Researcher: The binder covers a mostly helical face of an Hpt domain-containing protein from Bacteroidota, with hydrophobic side chains, several acids and a short loop.

The target is: MEINYKLYRIREMAEGDEDFVKELVSAFLQEIPEDMFHLKEAVLEFNNTQIKYYAHKMKPTIDLFETGLLEDIIELEKMGNSTGNNSEIQTIFLKVITQLELVIAEMKLDFNIA

The starting antibody Fv is: VH: EVQLVQSGPELKKPGASVKVSCKASGYTFTKNHMNWVRQAPGQGLEWMGWINTGKGKPTYADDFKGRFVFSLDTSVSTAYLQISSLKAEDTAVYYCERYYGFDNWGQGTLVTVSS VL: DIQVTQSPSSLSASVGDRVTITCITSTDGIKLFNWYQQKPGKVPKLLISGKNTLQPGVPSRFSGSGSGTDFTLTISSLQPEDVATYYCLQRLAKVSTFGQGTKVEIK

Folding the sequences together gives this model.
């Protein structure tokens, strides 16, 4: 039902080829959970370099699927450049992960993926 | 069974034109777009572009904007590649390929451009 | 300007060896990578679509992996029938780009 994400831009790219759309969704569901795992590890370890790396890596995909998290992932990437606000990092991280879990669950239902 | 059947080999002189056909069967032609791929002798694969089979709208790779024209006849489920002002470097095998995620290639059409 | 760099350009390995072919792209973000096998005089054959989706009839010794800018085709145990040239293809929006190809031989 595309509540937590939108496929408008992806369908425009596909020009009506739904097989392409399905493959991009499948790629999201294979790649993003791994990135979330590594981002979680980086946050728990206070590894700002890795926080920046994975936030940067996820950013184009988060934007493309219109998850509503672009500003949050940009902020998380910026915080990876500085020391000292681990509480704010954890707050933004939790928002990002919680929303991405909703996106993943909805995509699996929408595309009948286990 | 999905098939893409291309027209036969062509021998042309520089400056001539050629039109390669690719007839699709075994699927709804307008549901999947059509790629064109070139392979010069001894060389790798080059993506030339694709045509939207529902709307007839082509998209060309930068190196193929100009003399290369994609077109369709949906009444016979056929895609066409036309090359005008042929040059010796146009000598290649030209493939059509079903977009996306399918292993459906035409058999290839050798176009030879020779004086 | 989208570039896809495939390496190595050629390799020679023994039957049973693990073979790895890599494509590196100049673009970030999620994208689809296909891997093709082409034997001399034959049309290309799709082995893997979308990064790691193995095509029907393709032996399980073939696998795809990667994300971001680095994508890899692996043959876990090279067989004589795997002698071919291999190509990656990046599909991104309305643009597709082939790697240069990797010629695989048995030594």
């Amino acid at each position: 039902m595309e509540i937590n994400y939108k496929l408008y831009r992806i369908r425009e790219m596909a020009e009506g080829d739904e097989d392409f759309v399905k493959e991009l969704v499948s790629a999201f569901l294979q790649e993003i959970p791994e990135d979330m795992f590594h981002l979680k590890e980086a946050v728990l370890e206070f590894n700002n370099t890795q926080i920046k790396y994975y936030a940067h890596k996820m950013k184009p995909t988060i934007d493309l699927f219109e998850t509503g998290l672009l500003e949050d992932i940009i902020e998380l990437e910026k915080m990876g450049n500085s020391t000292g606000n681990n509480s704010e990092i954890q707050t933004i991280f939790l928002k990002v992960i919680t929303q991405l879990e909703l996106v993943i669950a909805e995509m699996k239902l929408d595309f009948n993926i286990a | 069974e999905v098939q893409l059947v291309q027209s036969g080999p062509e021998l042309k002189k520089p400056g001539a034109s050629v039109k390669v056909s690719c007839k699709a069967s075994g699927y709804t032609f307008t549901k999947n777009h059509m790629n064109w791929v070139r392979q010069a002798p001894g060389q790798g694969l080059e993506w030339m572009g694709w045509i939207n089979t529902g709307k007839g709208k082509p998209t060309y790779a930068d190196d193929f904007k100009g003399r290369f024209v994609f077109s369709l006849d949906t009444s016979v489920s056929t895609a066409y590649l036309q090359i005008s002002s042929l040059k010796a470097e146009d000598t290649a095998v030209y493939y059509c390929e079903r977009y996306y995620g399918f292993d459906n290639w035409g058999q290839g059409t050798l176009v030879t451009v020779s004086s | 300007d989208i570039q896809v760099t495939q390496s190595p350009s050629s390799l020679s390995a023994s039957v049973g060896d693990r073979v790895t072919i890599t494509c590196i792209t100049s673009t970030d973000g999620i994208k689809l990578f296909n891997w093709y096998q082409q034997k001399p005089g034959k049309v290309p054959k799709l082995l893997i679509s979308g990064k790691n989706t193995l095509q029907p009839g393709v032996p399980s010794r073939f696998s795809g992996s990667g994300s971001g800018t680095d994508f890899t085709l692996t043959i876990s145990s090279l067989q004589p029938e795997d002698v071919a040239t291999y190509y990656c293809l990046q599909r991104l929006a309305k643009v597709s780009t082939f790697g240069q190809g990797t010629k695989v031989e048995i030594k």

Modeller: All structures and binding effects here, however plausible, are computed predictions rather than measurements. Numbering runs sequentially along each chain. Antibody residues are labelled heavy or light, and unlabelled ones belong to the target.

Researcher: The first round combines heavy Phe102→Lys, light Leu32→Tyr and light Lys94→His. The phenylalanine rests on Asp19, the leucine on Phe20, Glu23 and Leu24, and the lysine forms a salt bridge with Glu15. Before I order this, does it hurt predicted binding?

Modeller: Yes, predicted binding suffers badly, and no reliable pose emerges. Tyrosine may crowd the helix, and histidine, usually neutral, would give up the charge pair, but the three effects can't be separated. The start remains the working design.

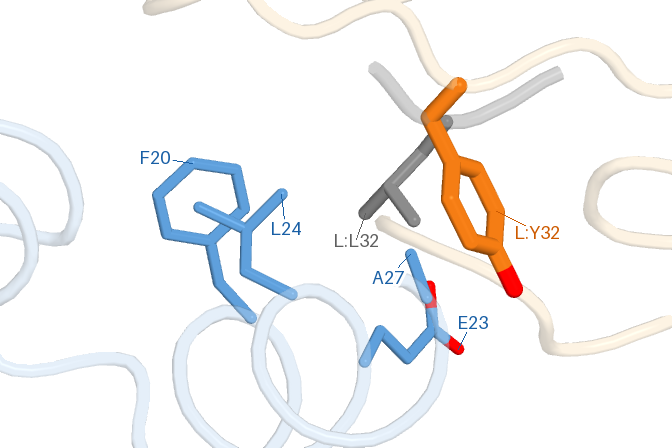
Light Leu32→Tyr beside Phe20, Glu23, Leu24 and Ala27, with the old side chain gray, the new one orange and the target's residues blue. In every panel, a dashed line is a polar contact in that particular model; the text counts only contacts that most of the models share.

Researcher: Heavy Asn52, in CDR-H2, hydrogen-bonds to Glu15 in the target's loop. Say whether heavy Asn52→Tyr hurts or helps.

Modeller: It hurts greatly in the prediction. The complex has no dependable pose, so I can only infer that a long aromatic side chain fits poorly where a small amide meets the loop. The asparagine stays.

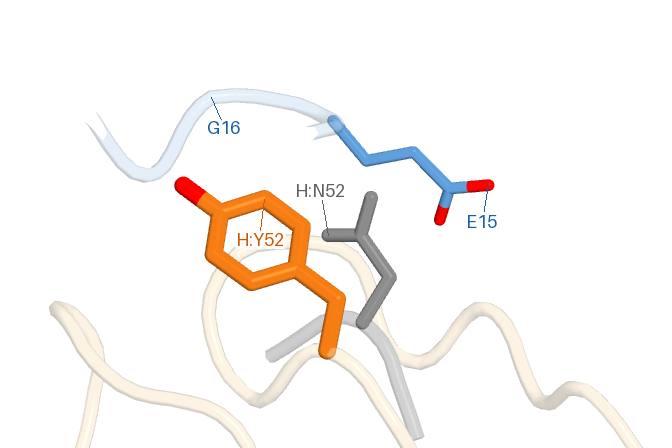
Heavy Asn52→Tyr near Glu15 and Gly16.

Researcher: In CDR-L1, light Asp28 grazes His56 and Pro60, light Gly29 grazes Pro60 and Thr61, and light Leu32 lies on Phe20, Glu23 and Leu24. Do light Asp28→Glu, Gly29→Asn and Leu32→Glu together strengthen the hold?

Modeller: No, predicted binding gets far weaker, with no trustworthy placement. An acid against hydrophobic residues and beside Glu23 is a plausible problem, though the other swaps may contribute. None is kept.

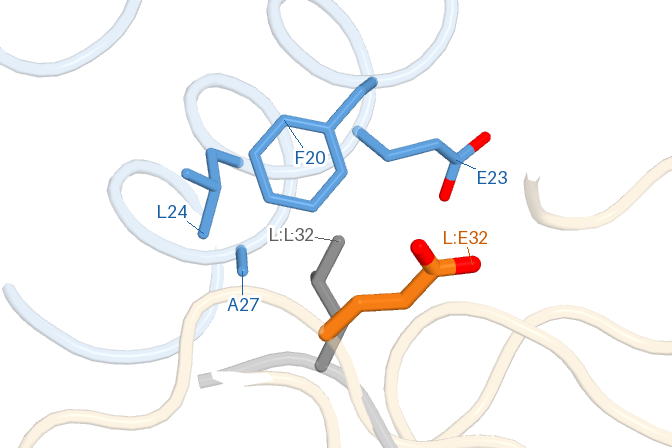
Light Leu32→Glu laid onto the earlier design's pose, with Phe20, Glu23, Leu24 and Ala27.

Researcher: Take light Leu32→Val alone, at that same contact with Phe20, Glu23 and Leu24. Is there a cost to binding?

Modeller: Yes, modelled binding suffers. Valine touches only Glu23, although light Ile30 picks up Glu31 and light Ala93 picks up Phe20. It seems too short to span the hydrophobic pair, so leucine stays.

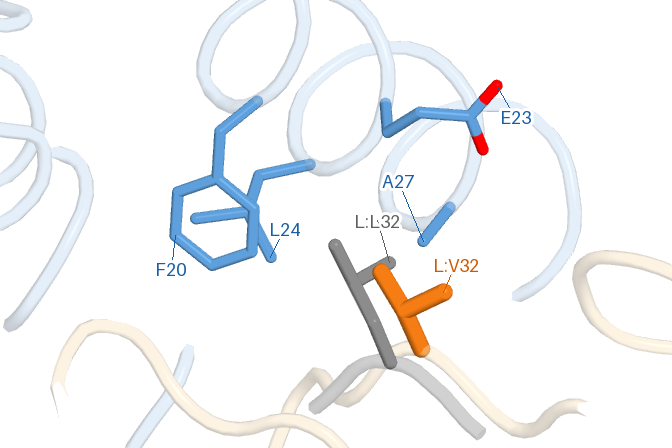
Light Leu32→Val with Phe20, Glu23, Leu24 and Ala27.

Researcher: In CDR-H3, heavy Tyr99 lies against Asp17 and Phe20, and heavy Tyr100 against Phe20 and Glu23. Do heavy Tyr99→Trp and Tyr100→Lys hurt or help, together with light Gly29→Arg at the edge of Pro60 and Thr61?

Modeller: They hurt severely in the prediction, leaving no credible pose. Tryptophan and arginine both add bulk that may not fit, but I can't single out a cause. We keep the starting design.

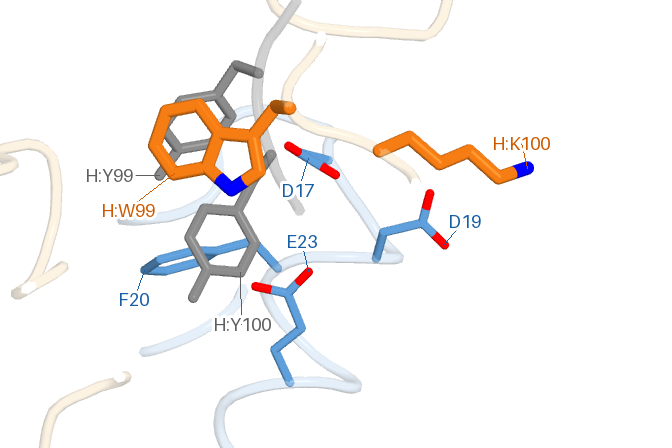
Heavy Tyr99→Trp and Tyr100→Lys near Asp17, Asp19, Phe20 and Glu23.

Researcher: Light Lys51, in CDR-L2, just brushes Gln30 and Glu31. Does light Lys51→Arg strengthen the grip?

Modeller: Yes, it strengthens predicted binding. Arginine forms a salt bridge with Glu34, and light Ile30 gains contact with Glu31. The charge is unchanged, so the longer reach and broad guanidinium group probably make the difference. This becomes the working design.

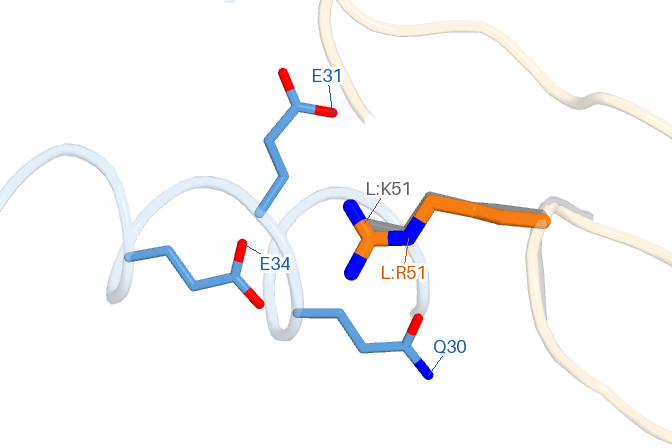
Light Lys51→Arg with Gln30, Glu31 and Glu34.

Researcher: Next come heavy Tyr100→Lys, replacing the ring on Phe20 and Glu23, and light Gly29→Phe, where glycine skims Pro60 and Thr61. Before they go on the order sheet, do they hurt?

Modeller: Yes, computed binding suffers. The lysine pairs with Asp19, the phenylalanine lies on Pro60 and Leu64, and light Ile30 gains contact with Phe65. However, light Ile30 loses its backbone hydrogen bond to Thr61, and heavy Phe102 leaves Asp19. The new contacts may come at the price of shifting the loops, and both swaps are dropped.

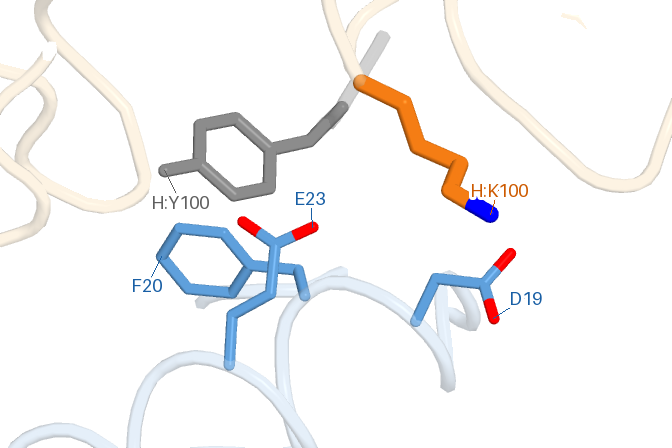
Heavy Tyr100→Lys near Asp19, Phe20 and Glu23.

Researcher: Heavy His33, in CDR-H1, hydrogen-bonds to the backbone of Ala14 and Glu15, and heavy Tyr100 still covers Phe20 and Glu23. Say whether heavy His33→Arg with Tyr100→Gly hurts or helps.

Modeller: The pair helps predicted binding and joins the working design. The arginine only grazes Met13, Ala14, Asp17 and Phe20, and the glycine grazes Glu23. Heavy Asn52 switches from the side chain of Glu15 to its backbone, while heavy Trp50 loses Glu15 and light Ile30 loses Glu31. Light Arg91 gains a salt bridge with Glu23, perhaps because removing the ring makes room, though neither swap is isolated.

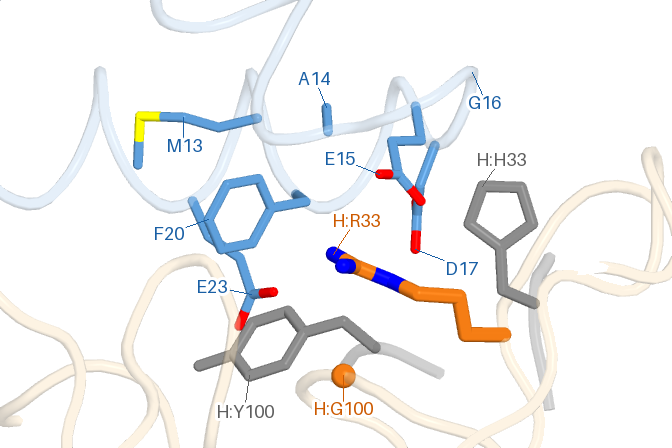
Heavy His33→Arg and Tyr100→Gly with the Met13 to Asp17 stretch, Phe20 and Glu23.

Researcher: Light Ile30 sits on Ala27, Phe28 and Thr61, with a backbone hydrogen bond to Thr61. Does light Ile30→Phe strengthen binding, paired with heavy Arg33→Ile at the loose contact around Met13 and Asp17?

Modeller: No, predicted binding drops sharply and the pose becomes uncertain. The ring may fit poorly between the helices, or losing a positive charge near the acidic loop may matter. Neither swap is kept.

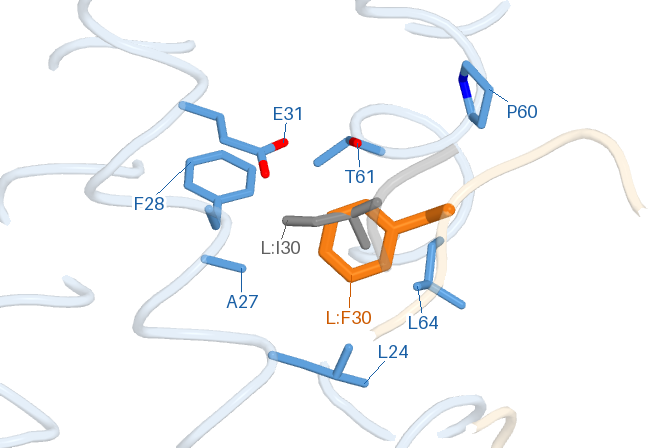
Light Ile30→Phe among Leu24, Ala27, Phe28, Glu31, Pro60, Thr61 and Leu64.

Researcher: Consider light Gly29→Leu and Ile30→Leu, the first skimming Pro60 and Thr61, the second seated on Ala27, Phe28 and Thr61. Do they harm binding?

Modeller: Yes, binding is expected to suffer. Light Leu29 only brushes Pro60. Light Leu30 touches Leu24, Ala27 and Phe65, giving up Phe28 and the Thr61 hydrogen bond. Light Arg51 trades Glu34 for Glu31, and light Ser67 loses its hydrogen bond to Lys57. Either the different branching or the loss of glycine's flexibility could reseat the loop. The working design stands.

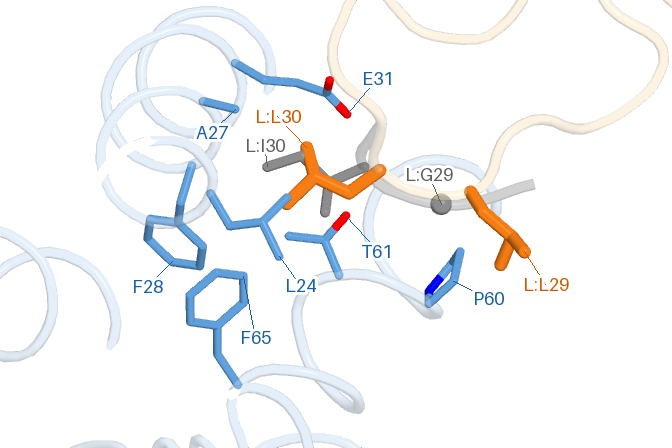
Light Ile30→Leu and Gly29→Leu with Leu24, Ala27, Phe28, Glu31, Pro60, Thr61 and Phe65.

Researcher: Light Arg91, in CDR-L3, has that salt bridge with Glu23. Does light Arg91→Ser hurt or help?

Modeller: It hurts, and the predicted loss is large. Serine merely brushes Phe20, and light Ala93 gaining contact there doesn't compensate. This single swap suggests that a long, positive side chain near Glu23 matters, so arginine stays.

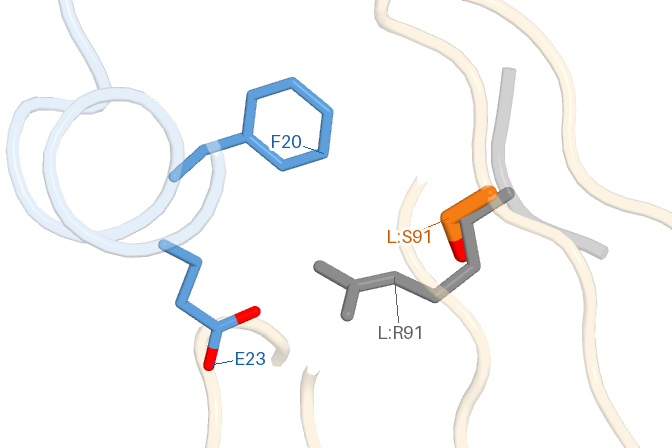
Light Arg91→Ser beside Phe20 and Glu23.

Researcher: Heavy Lys57, in CDR-H2, now pairs with Glu15, and light Ile30 holds Ala27, Phe28 and Thr61. Do heavy Lys57→Thr and light Ile30→Tyr tighten the hold?

Modeller: No, modelled binding gets much weaker. The tyrosine hydrogen-bonds to the backbone of Leu24 and Phe28 and rests on Leu24, Thr61, Leu64 and Phe65. Light Thr53 gains a hydrogen bond to Gln30, and light Arg51 moves from Glu34 to Glu31. But the new threonine makes no lasting contact, and heavy Asn52 also lets go of Glu15. Releasing that loop may outweigh the gains, or the tyrosine may displace the antibody. Both are discarded.

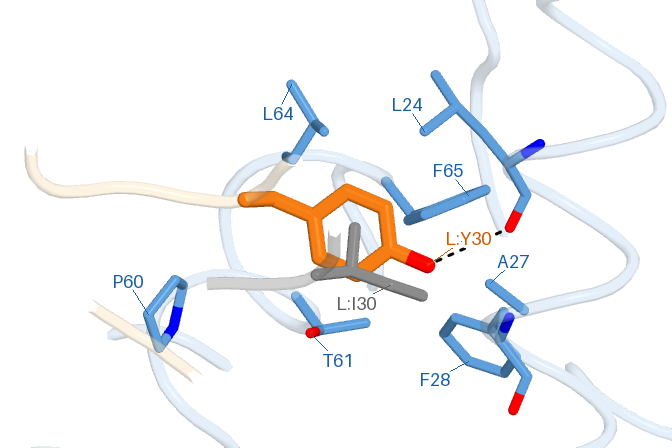
Light Ile30→Tyr among Leu24, Ala27, Phe28, Pro60, Thr61, Leu64 and Phe65.

Researcher: Heavy Asn52 bonds to the Glu15 backbone, light Ile30 keeps its seat between the helices, and light Gly50, in CDR-L2, grazes Glu23. Before I order heavy Asn52→Asp with light Ile30→Arg and Gly50→Leu, do they hurt?

Modeller: Yes, predicted binding suffers heavily, and no convincing pose remains. Aspartate could repel Glu15, and arginine brings charge into a largely hydrophobic site, but the blame can't be divided. None carries forward.

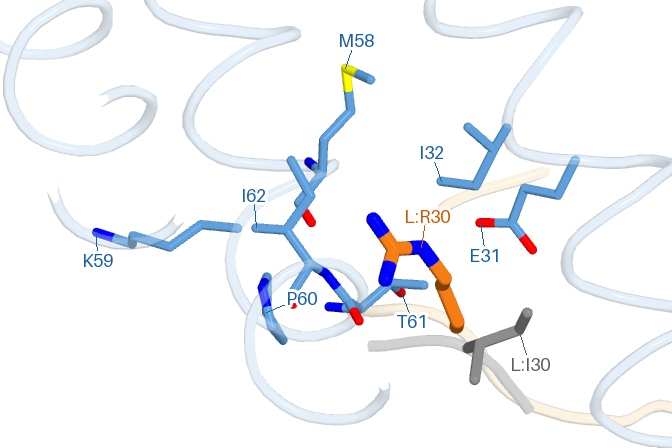
Light Ile30→Arg laid onto the earlier design's pose, with Glu31, Ile32 and the Met58 to Ile62 stretch.

Researcher: Heavy Phe102 rests on Asp19, light Gly50 grazes Glu23, and light Ala93 touches Met13. Say whether heavy Phe102→Leu with light Gly50→Arg and Ala93→Pro hurts or helps.

Modeller: The set helps in the prediction and becomes the working design. Light Arg50 lies along Glu23, Ser26 and Gln30, taking over the Glu23 salt bridge from light Arg91. The proline covers Met13 and Phe20, while the leucine has no stable contact. Heavy Lys31 pairs with Asp19, the heavy Arg33 backbone bonds to Asp17, and heavy Trp50 regains Glu15, although heavy Tyr99 loses Phe20 and light Ser67 loses Lys57. Better charge matching and hydrophobic cover may both contribute, but the credit belongs to the set.

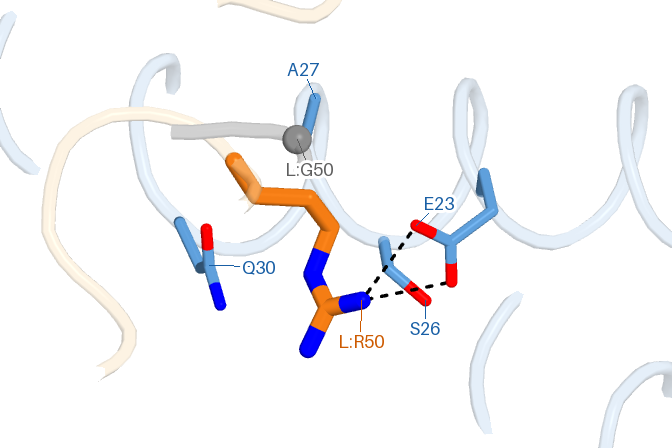
Light Gly50→Arg with Glu23, Ser26, Ala27 and Gln30.

Researcher: Heavy Tyr99 now leans on Glu23 and hydrogen-bonds to it. Does heavy Tyr99→Phe strengthen binding?

Modeller: No, predicted binding stays roughly where it was. The ring still leans on Glu23 without the hydrogen bond, so the hydroxyl appears to add little, perhaps because water can replace it. The working design keeps tyrosine.

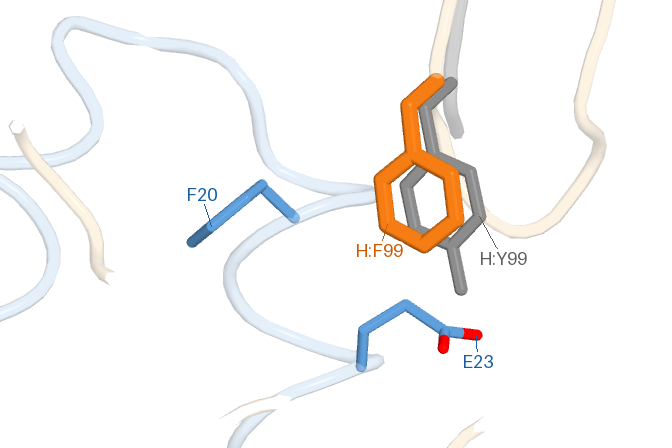
Heavy Tyr99→Phe near Phe20 and Glu23.

Researcher: Heavy Gly100 brushes Asp19, light Leu92 brushes Phe20, and light Arg50 pairs with Glu23 while lying along Ser26 and Gln30. Do heavy Gly100→Pro, light Arg50→Thr and light Leu92→Phe hurt?

Modeller: Yes, computed binding suffers. Neither the proline nor the phenylalanine keeps a target contact. The threonine hydrogen-bonds to Glu23 and touches Ala27, but the salt bridge is gone. Heavy Tyr99 gains Asp19 and Phe20, and light Arg51 bonds to the Gln30 backbone, while light Arg91 leaves Phe20 and light Lys94 leaves Met13. The lost charge pair is a likely contributor, though it isn't isolated. These swaps are dropped.

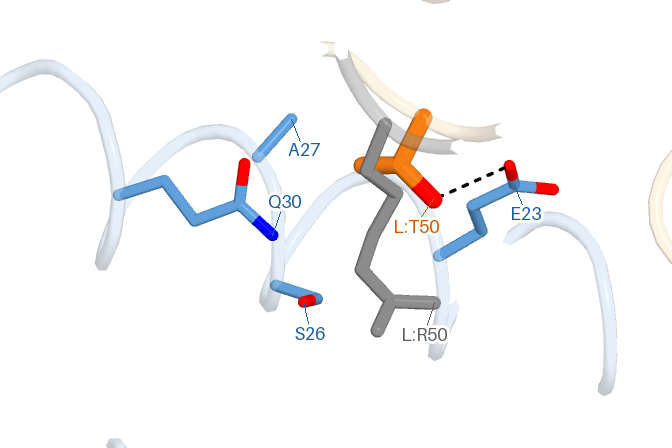
Light Arg50→Thr with Glu23, Ser26, Ala27 and Gln30.

Researcher: Which design comes out best overall?

Modeller: The one carrying heavy His33→Arg, Tyr100→Gly and Phe102→Leu, and light Gly50→Arg, Lys51→Arg and Ala93→Pro. It is predicted to bind far better than the start, with a confidently modelled interface.

Its sequence is: VH: EVQLVQSGPELKKPGASVKVSCKASGYTFTKNRMNWVRQAPGQGLEWMGWINTGKGKPTYADDFKGRFVFSLDTSVSTAYLQISSLKAEDTAVYYCERYGGLDNWGQGTLVTVSS VL: DIQVTQSPSSLSASVGDRVTITCITSTDGIKLFNWYQQKPGKVPKLLISRRNTLQPGVPSRFSGSGSGTDFTLTISSLQPEDVATYYCLQRLPKVSTFGQGTKVEIK

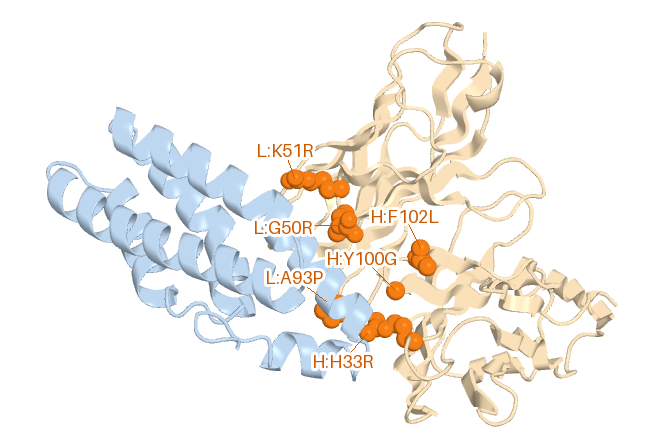
The whole final complex, with the target pale blue, the binder pale orange and side chains that differ from the start as orange spheres.

Researcher: So what does this target want from a binder?

Modeller: The predictions favor long, positive side chains facing its acids: light Arg51 at Glu34, light Arg50 and Arg91 around Glu23, heavy Lys31 at Asp19, and heavy Lys57 and light Lys94 at Glu15. Small amides suit the loop region, with heavy Asn52 on Glu15 and heavy Asn32 on Asp17 and Asp19.

Between these, they favor moderately sized hydrophobic residues: light Leu32 on Phe20 and Leu24, light Pro93 on Met13 and Phe20, and light Ile30 on Ala27, Phe28 and Thr61. Either tyrosine or phenylalanine serves at heavy 99.

The clearest swaps to avoid are tyrosine at heavy 52, valine at light 32 and serine at light 91. Every replacement of light Gly29 or Ile30 also comes with weaker predicted binding, though always alongside other swaps, so the predictions tentatively favor leaving that pair alone.